Interviewer: The target is the acyl carrier protein MmaB from Mycobacterium marinum: MADPVRQRILLAVCDVLYIDETDLIDGDATDLRDLGLDSVRFVLLMKRLGVDRESELPSRLAENLSIEGWVSELSQSELESPT

The starting binder is an antibody Fv: VH: QVQLVQSGAEVKKPGASVKVSCKGSGYDFAWYEIHWVRQAPGQRLEWIGEIFPIIRRTKYNQKFKGRVTLTVDISASTAYMELSSLRSEDTAVYYCARVTFDPLEPYDVIWGQGTLVTVSS VL: DVVMTQSPLSLPVTPGEPASISCRSSQSLLDSSGDTYLNWYLQKPGQSPQLLIYGDSNRASGVPDRFSGSGSGTDFTLKISRVEAEDVGVYYCMQLNFLPYTFGQGTKVEIK

Modelled complex:
């Protein structure tokens, strides 16, 4: 079964950066800045993923700018119940 | 209110390096681009580069190829521009500017007060 | 690099009269989405630049409506409908469509 958190992140990243999964040269470890992540794209991704800019989560996501890093952080956040 | 306060004037010899600081206040520092621009005496403004602090994404004017480094210390709300291998033509006032880029916020650019860097033998 | 050319470079004005500053780019300022990123700044004597107009025609917050920007492609104009004494200084256009971002030479506006 596909990991729903990974799938959500992958779809958002691909949509916002105008890429597809084959552009992930290092797989989920690919540095998203090498794929065009910039200020506008990061803000759009936080909005797309429902991440509160005033929380500590954006700073943690910025510590590993990759799908795998974001899966790790957002899987913890989803488990802590967003509702 | 949004404010950018820069470090004081510097006098340097050719071949040295300079590091100018730019402290932001009144806003969430990590979420706004900091651009660096200089103005040599009697010359037009010249864009040096930019940094987006939260992800440390940088862009540089290739004219400064390898001589400029932009960094941030988010906990201190401070951006830095380091220019190495200084030449006399690097004598200028160096500005930092905060740029709003979020399409849901009004666009604005707020400038620091400028830092005079003088390079002379 | 995109070269930005302003005219005139010196503009003596009489208060209450209109003023117009031209900025021309060496290539069309349109991105793939058709957007133009052309800013106008005023640098008053002894001060840092301040934003007047962004995206060729949008006034920045707090900028009086006597300032207006217009243009497209390679030709852009800043107009001041009624010049006031506080409007003196050097006006710069800046393009942000192509790296490196570049400024015009400046237009010095002063009271004659």
């Amino acid at each position: 079964m596909a990991d729903p958190v990974r799938q959500r992140i992958l779809l958002a990243v691909c949509d916002v950066l105008y890429i597809d999964e084959t552009d992930l040269i290092d797989g989920d470890a690919t540095d998203l800045r090498d794929l065009g992540l910039d200020s506008v794209r990061f803000v759009l991704l936080m909005k797309r993923l429902g991440v509160d800019r005033e929380s500590e989560l954006p700073s943690r996501l910025a510590e590993n700018l990759s799908i795998e890093g974001w899966v790790s952080e957002l899987s913890q956040s989803e488990l802590e119940s967003p509702t | 209110q949004v404010q950018l306060v820069q470090s004081g004037a510097e006098v340097k010899k050719p071949g040295a390096s300079v590091k100018v600081s730019c402290k932001g206040s009144g806003y969430d520092f990590a979420w706004y681009e900091i651009h660096w621009v200089r103005q040599a005496p009697g010359q037009r403004l010249e864009w040096i580069g930019e940094i987006f602090p939260i992800i440390r994404r940088t862009k540089y004017n290739q004219k400064f190829k390898g001589r400029v480094t932009l960094t941030v210390d988010i906990s201190a709300s401070t951006a830095y521009m380091e220019l190495s291998s200084l030449r006399s033509e690097d004598t200028a006032v160096y500005y930092c500017a905060r740029v709003t880029f979020d399409p849901l916020e009004p666009y604005d650019v707020i400038w620091g007060q400028g830092t005079l860097v003088t390079v002379s033998s | 690099d995109v070269v930005m050319t302003q005219s005139p470079l010196s503009l003596p004005v009489t208060p209450g009269e209109p003023a117009s500053i031209s900025c021309r780019s060496s290539q069309s300022l349109l991105d793939s989405s058709g957007d133009t990123y052309l800013n106008w700044y005023l640098q008053k004597p002894g001060q840092s630049p301040q934003l007047l107009i962004y995206g060729d025609s949008n006034r920045a917050s707090g900028v009086p409506d006597r300032f207006s920007g217009s243009g497209s492609g390679t030709d852009f104009t800043l107009k001041i409908s009624r010049v006031e004494a506080e409007d003196v200084g050097v006006y710069y256009c800046m393009q942000l469509n192509f790296l490196p971002y570049t400024f015009g030479q400046g237009t010095k506006v002063e009271i004659k």

What does the site look like?

Designer: It is largely helical, with a hydrophobic patch around Phe42, Val43 and Met46, and polar residues including Arg33, Asp38, Ser39, Lys47 and Arg53. Target residues have no prefix, while H: and L: mark the antibody's heavy and light chains, each numbered sequentially. All structures and binding effects here are computed predictions, not experimental measurements.

Interviewer: We compare each variant with the template, the best design so far. What does L:p.Phe98Tyr do in CDR-L3?

Designer: Predicted affinity is essentially unchanged, so the template stays. Neither ring keeps a steady contact with the target, which presumably leaves the added hydroxyl without a partner there.

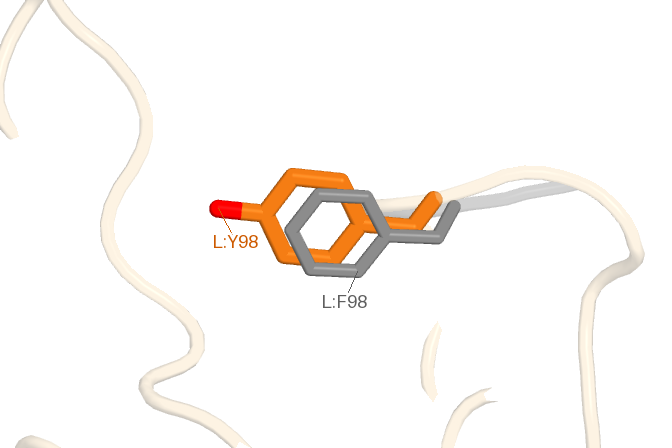
L:p.Phe98Tyr has no target residue near enough to draw; close-ups show the old side chain in gray, the new in orange and target residues in blue. In every panel, a dashed line is a polar contact in that particular model; the discussion ignores those that don't recur across predictions.

Interviewer: What about H:p.Trp31Tyr in CDR-H1?

Designer: The modelled interface deteriorates sharply. Tryptophan lies against Phe42, Val43, Met46, Arg53 and Pro58, whereas the tyrosine variant cannot be placed reliably. The smaller, more polar ring probably cannot cover the same broad patch.

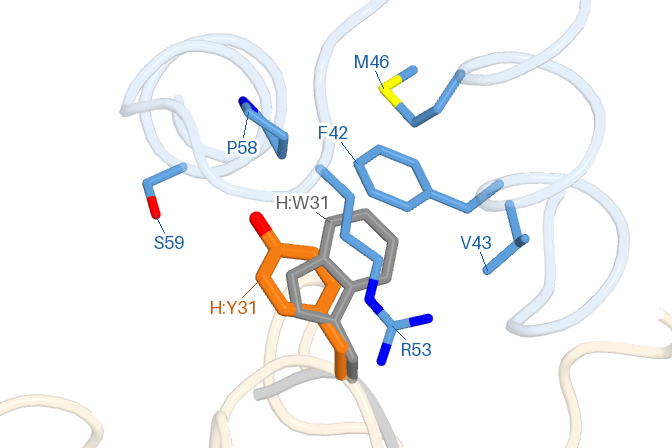
H:p.Trp31Tyr is shown with target Phe42, Val43, Met46, Arg53 and Pro58.

Interviewer: And H:p.Ile55Phe in CDR-H2?

Designer: It comes out far behind in the prediction. H:Ile55 rests against Leu37, Asp38, Phe42 and Leu65, and its backbone hydrogen-bonds to Arg33. With phenylalanine the binding geometry is uncertain; a rigid ring may be too bulky here.

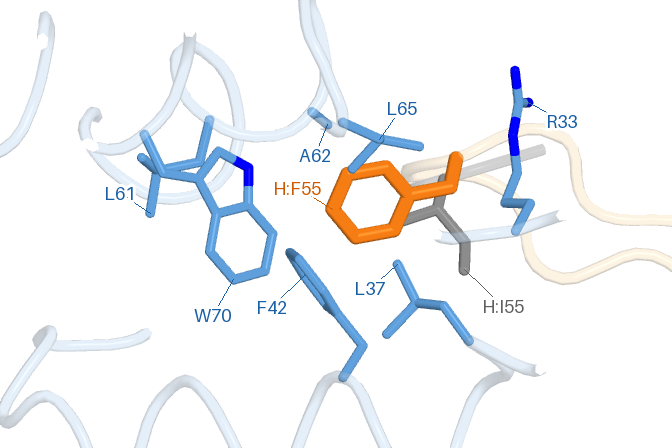
H:p.Ile55Phe is laid onto the template's pose beside target Arg33, Leu37, Phe42 and Leu65.

Interviewer: How does H:p.Ile55Arg compare?

Designer: Predicted affinity decreases steeply, and no dependable arrangement replaces the isoleucine contacts. A long, charged side chain seems poorly suited to the nonpolar surface of Phe42 and Leu65, even with Asp38 nearby.

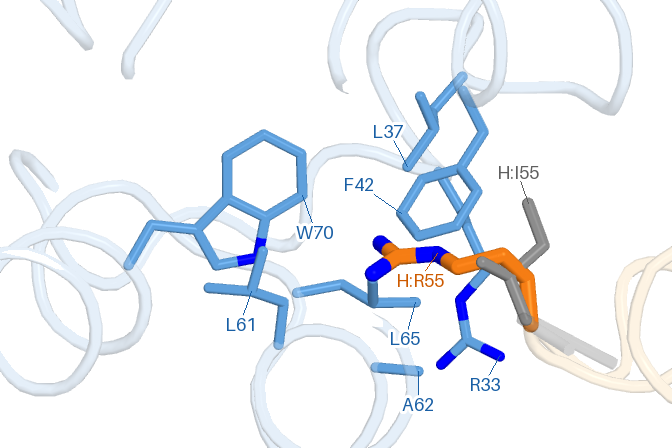
H:p.Ile55Arg is overlaid on the template's pose with target Arg33, Leu37, Phe42 and Leu65.

Interviewer: What happens with H:p.Ile55Met?

Designer: The predicted effect is negative, though less severe. The pose is again uncertain, so its contacts offer no explanation. Methionine stays hydrophobic, but may miss the fit of isoleucine's compact, branched shape.

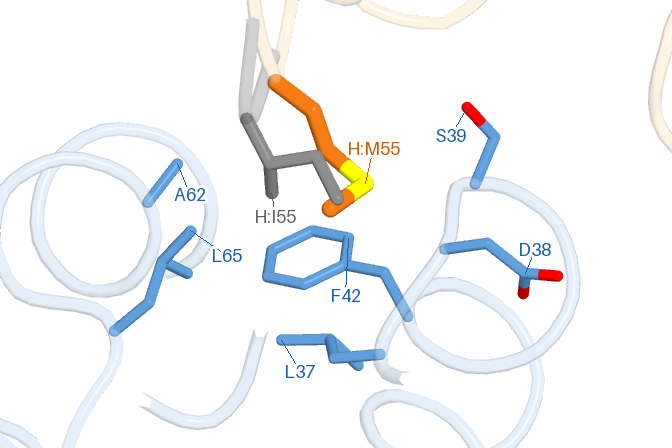
H:p.Ile55Met appears with target Leu37, Asp38, Phe42, Ala62 and Leu65.

Interviewer: And H:p.Arg57Leu, in the same loop?

Designer: The modelled interface improves, and this variant becomes the template. Arginine hydrogen-bonds to the Leu37 backbone and touches Asp38; leucine lies against both Asp38 and Arg33. That hydrogen bond goes, as do the links from H:Ile55 to Arg33 and Asp38. Removing a positive charge near Arg33 may outweigh these losses.

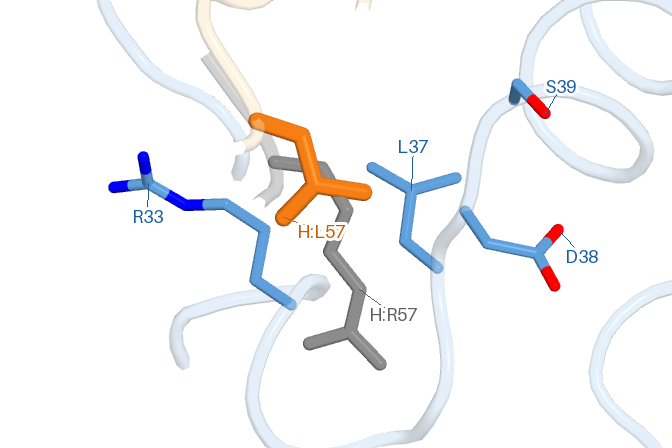
H:p.Arg57Leu is shown beside target Arg33, Leu37, Asp38 and Ser39.

Interviewer: What does H:p.Trp31Tyr do on this template?

Designer: It is again much less likely to bind, by the model. Tryptophan's spread from Phe42 to Pro58 gives way to an unreliable pose, suggesting that H:Leu57 does not relieve the need for the large ring.

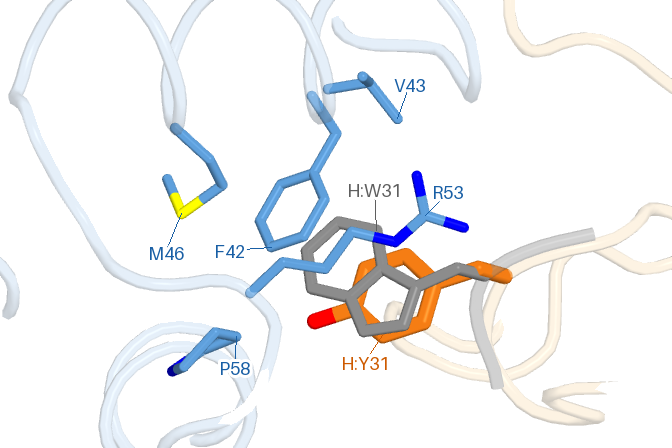
H:p.Trp31Tyr appears among target Phe42, Val43, Met46, Arg53 and Pro58.

Interviewer: And H:p.Trp31Asp?

Designer: The predicted effect is strongly negative, and the model cannot settle the complex. Aspartate could in principle pair with Arg53, but offers almost no nonpolar surface to Phe42, Val43 and Met46.

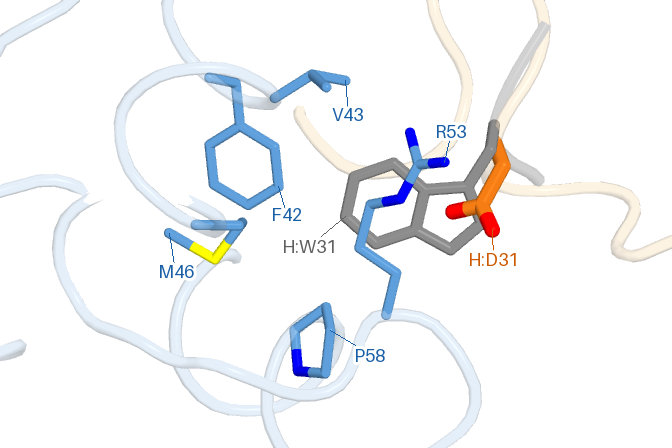
H:p.Trp31Asp is drawn with target Phe42, Val43, Met46, Arg53 and Pro58.

Interviewer: How does H:p.Ile55Trp fare?

Designer: Predicted affinity decreases greatly. Isoleucine contacts Phe42 and Leu65 in this template, while the tryptophan variant has no trustworthy placement. As with phenylalanine, excess bulk is a plausible cause.

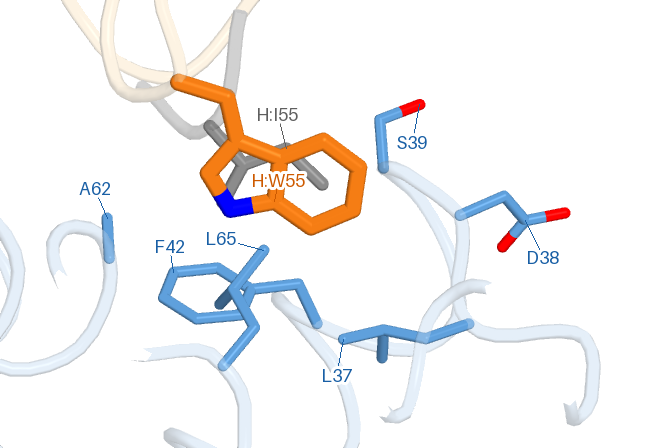
H:p.Ile55Trp is shown with target Leu37, Phe42, Ala62 and Leu65.

Interviewer: What about H:p.Leu57His?

Designer: It comes out behind in the prediction, so leucine stays. Histidine keeps the Asp38 contact but loses Arg33. H:Ile55 regains its backbone bond to Arg33 and its contact with Asp38, as in the arginine version. Leucine's direct packing against Arg33 appears to be worth more.

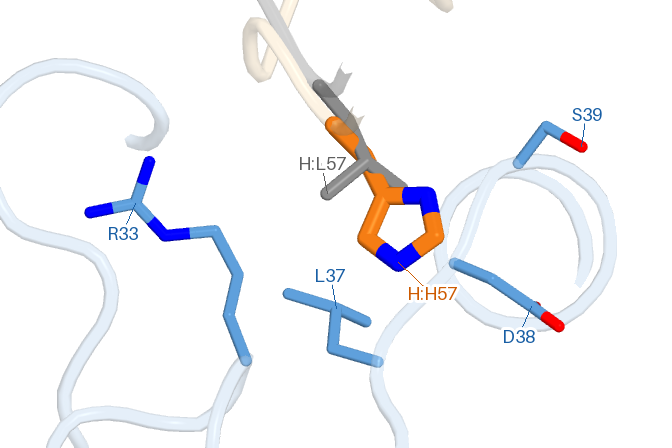
H:p.Leu57His appears beside target Arg33, Leu37, Asp38 and Ser39.

Interviewer: And H:p.Tyr32His in CDR-H1?

Designer: The modelled interface deteriorates. Both rings only graze Arg53, so the contacts do not explain the difference. Tyrosine is retained.

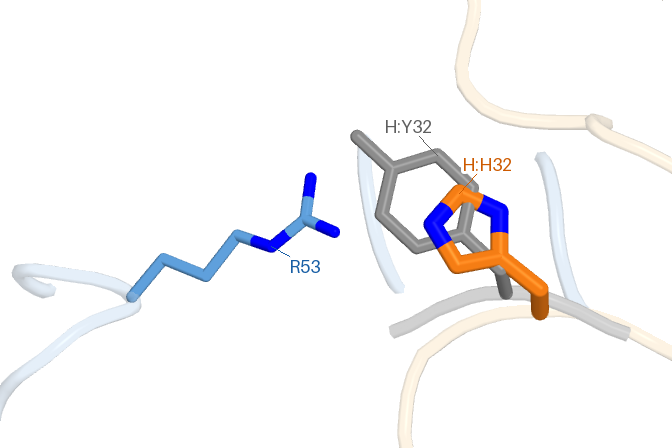
H:p.Tyr32His is shown with target Arg53.

Interviewer: What does H:p.Leu104Asp do in CDR-H3?

Designer: Predicted affinity increases, and the substitution joins H:Leu57 in the template. Leucine merely brushes Lys47, whereas aspartate forms a salt bridge with it. H:Asp102 also switches its salt bridge from Arg53 to Lys47, H:Glu105 picks up Arg53, and H:Phe101 gains contact with Val43. A more acidic loop seems to complement this basic part of the site.

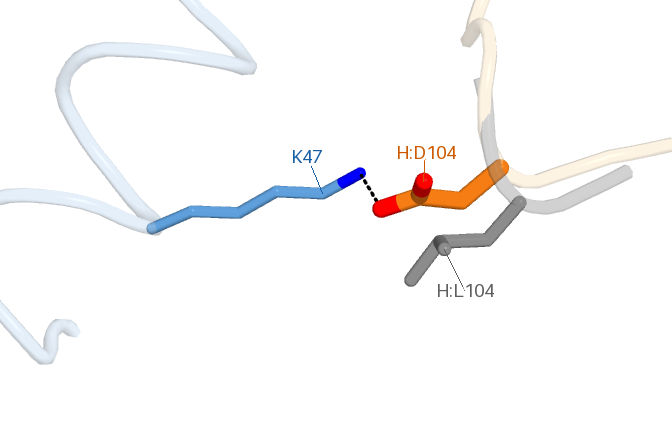
H:p.Leu104Asp is drawn with target Lys47.

Interviewer: And H:p.Phe101Val, also in CDR-H3?

Designer: It comes out ahead in the prediction and is carried forward. Phenylalanine touches Ser39, Val40 and Val43, while valine reaches only Ser39. However, H:Pro103 now meets Val40, and H:Asp102 meets Val43 and takes over the Arg53 salt bridge from H:Glu105. The smaller side chain may let its neighbours settle against the helix.

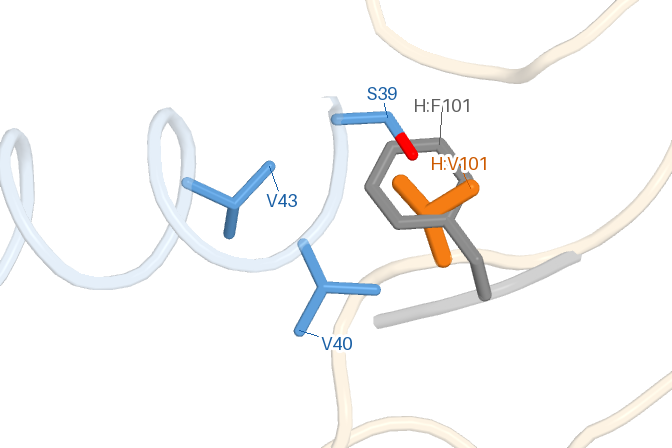
H:p.Phe101Val appears with target Ser39, Val40 and Val43.

Interviewer: How about H:p.Tyr32Trp?

Designer: The predicted effect is about neutral, and the template stands. Tyrosine's faint contact with Arg53 disappears, while H:Phe52 gains one with Val43. The larger ring itself finds no lasting partner on the target.

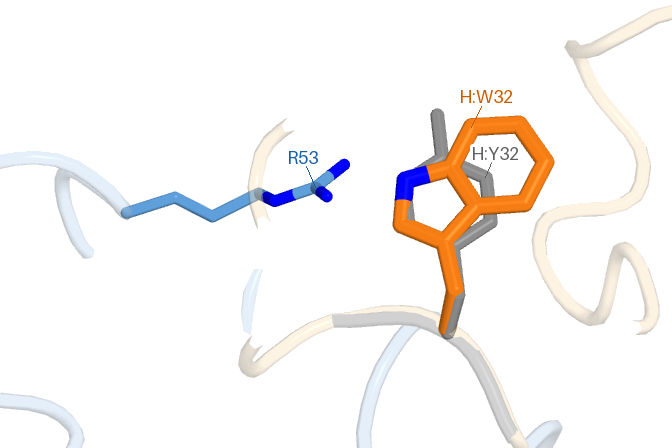
H:p.Tyr32Trp is shown beside target Arg53.

Interviewer: What happens with H:p.Val101Leu?

Designer: This variant is less likely to bind, by the model. Leucine reaches beyond Ser39 to Val40 and Val43, and contacts form between H:Phe52 and Val43 and between H:Asp102 and Lys47. Yet packing is lost between H:Pro103 and Val40, H:Glu33 and Ser39, and H:Leu57 and Arg33. Like phenylalanine, leucine may gain its own contacts at its neighbours' expense, and valine stays.

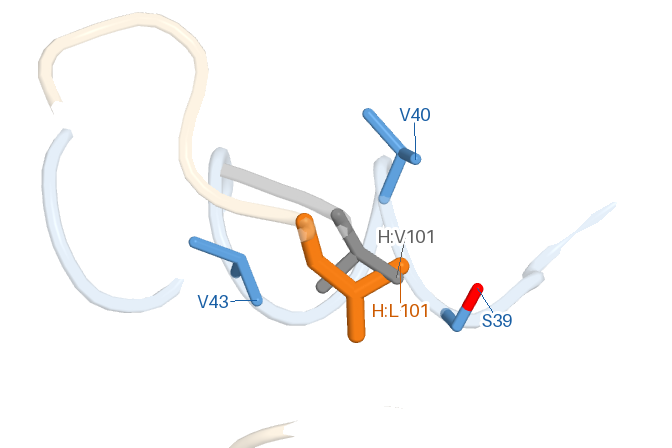
H:p.Val101Leu is drawn with target Ser39, Val40 and Val43.

Interviewer: And H:p.Asp102Leu, next door?

Designer: Predicted affinity decreases. Aspartate touches Val43 and forms salt bridges with Lys47 and Arg53; leucine lies against Val43 and Arg53 but cannot pair with a charge. H:Asp104 also loses its bridge to Lys47, and H:Pro103 leaves Val40 and Leu44. H:Asp102 probably helps hold this stretch of loop in place.

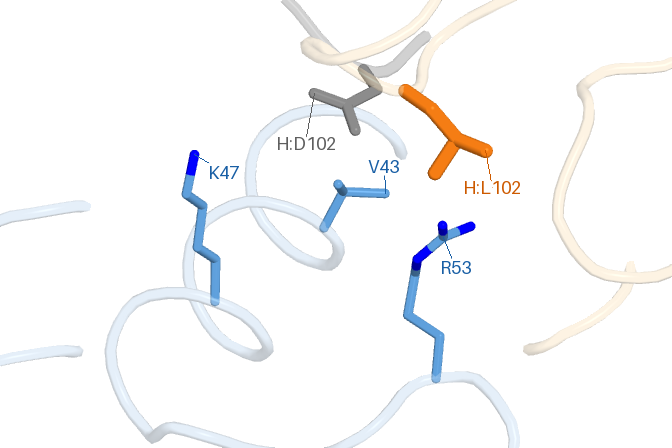
H:p.Asp102Leu appears with target Val43, Lys47 and Arg53.

Interviewer: What does H:p.Ile55Asn do?

Designer: The modelled interface deteriorates. Isoleucine here nestles against Phe42, Ala62 and Leu65, while asparagine only skims Phe42 and Ala62. Their sizes are similar, which suggests that nonpolar character matters as well as fit.

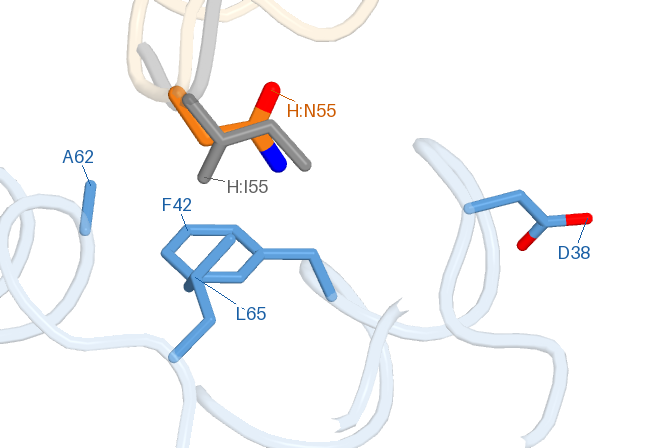
H:p.Ile55Asn is shown with target Asp38, Phe42, Ala62 and Leu65.

Interviewer: And H:p.Trp31Asp on the current template?

Designer: It falls far behind in the prediction. Of tryptophan's contacts with Phe42, Val43, Met46, Arg53 and Pro58, only a glancing touch on Arg53 remains. The CDR-H3 salt bridges apparently cannot replace that hydrophobic cover.

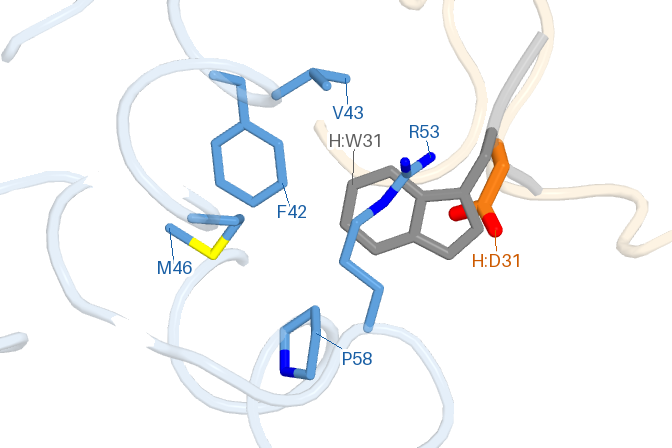
H:p.Trp31Asp appears beside target Phe42, Val43, Met46, Arg53 and Pro58.

Interviewer: Which design ranks highest overall?

Designer: The variant with H:p.Arg57Leu + H:p.Phe101Val + H:p.Leu104Asp comes out far ahead of the start in the prediction, with a confidently modelled interface. Its sequence is: VH: QVQLVQSGAEVKKPGASVKVSCKGSGYDFAWYEIHWVRQAPGQRLEWIGEIFPIIRLTKYNQKFKGRVTLTVDISASTAYMELSSLRSEDTAVYYCARVTVDPDEPYDVIWGQGTLVTVSS VL: DVVMTQSPLSLPVTPGEPASISCRSSQSLLDSSGDTYLNWYLQKPGQSPQLLIYGDSNRASGVPDRFSGSGSGTDFTLKISRVEAEDVGVYYCMQLNFLPYTFGQGTKVEIK

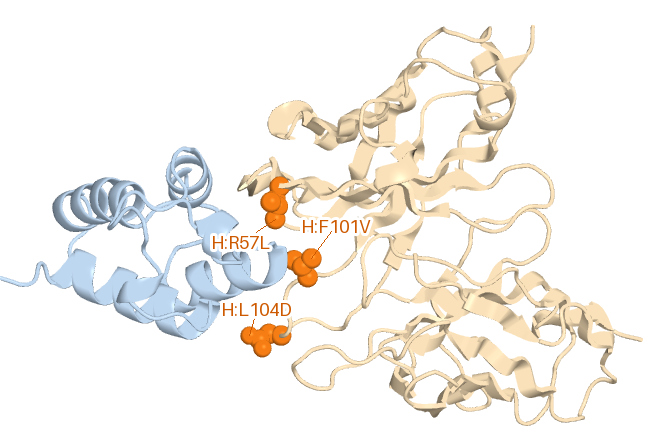
The final complex shows the target in pale blue and the binder in pale orange, with side chains that differ from the start as orange spheres.

Interviewer: What does this target want from a binder?

Designer: The predictions favor a hydrophobic centre flanked by acidic residues, all supplied by the heavy chain. H:Trp31 provides a broad ring over Phe42, Val43 and Met46. H:Phe52, H:Ile54 and H:Ile55 gather around Phe42, with H:55 best served by a compact, branched, nonpolar side chain. H:Glu33 hydrogen-bonds to Ser39, although no variant tests it, H:Phe52 or H:Ile54.

At the edges, the model prefers leucine at H:57 against Arg33 and Asp38, aspartate at H:102 between Lys47 and Arg53, and aspartate at H:104 facing Lys47. A small valine at H:101 seems to leave room for H:Pro103 to reach Val40.

The predictions argue against shrinking H:Trp31, putting aromatic, polar or long flexible residues at H:55, using histidine at H:32 or H:57, enlarging H:Val101, or removing the charge of H:Asp102.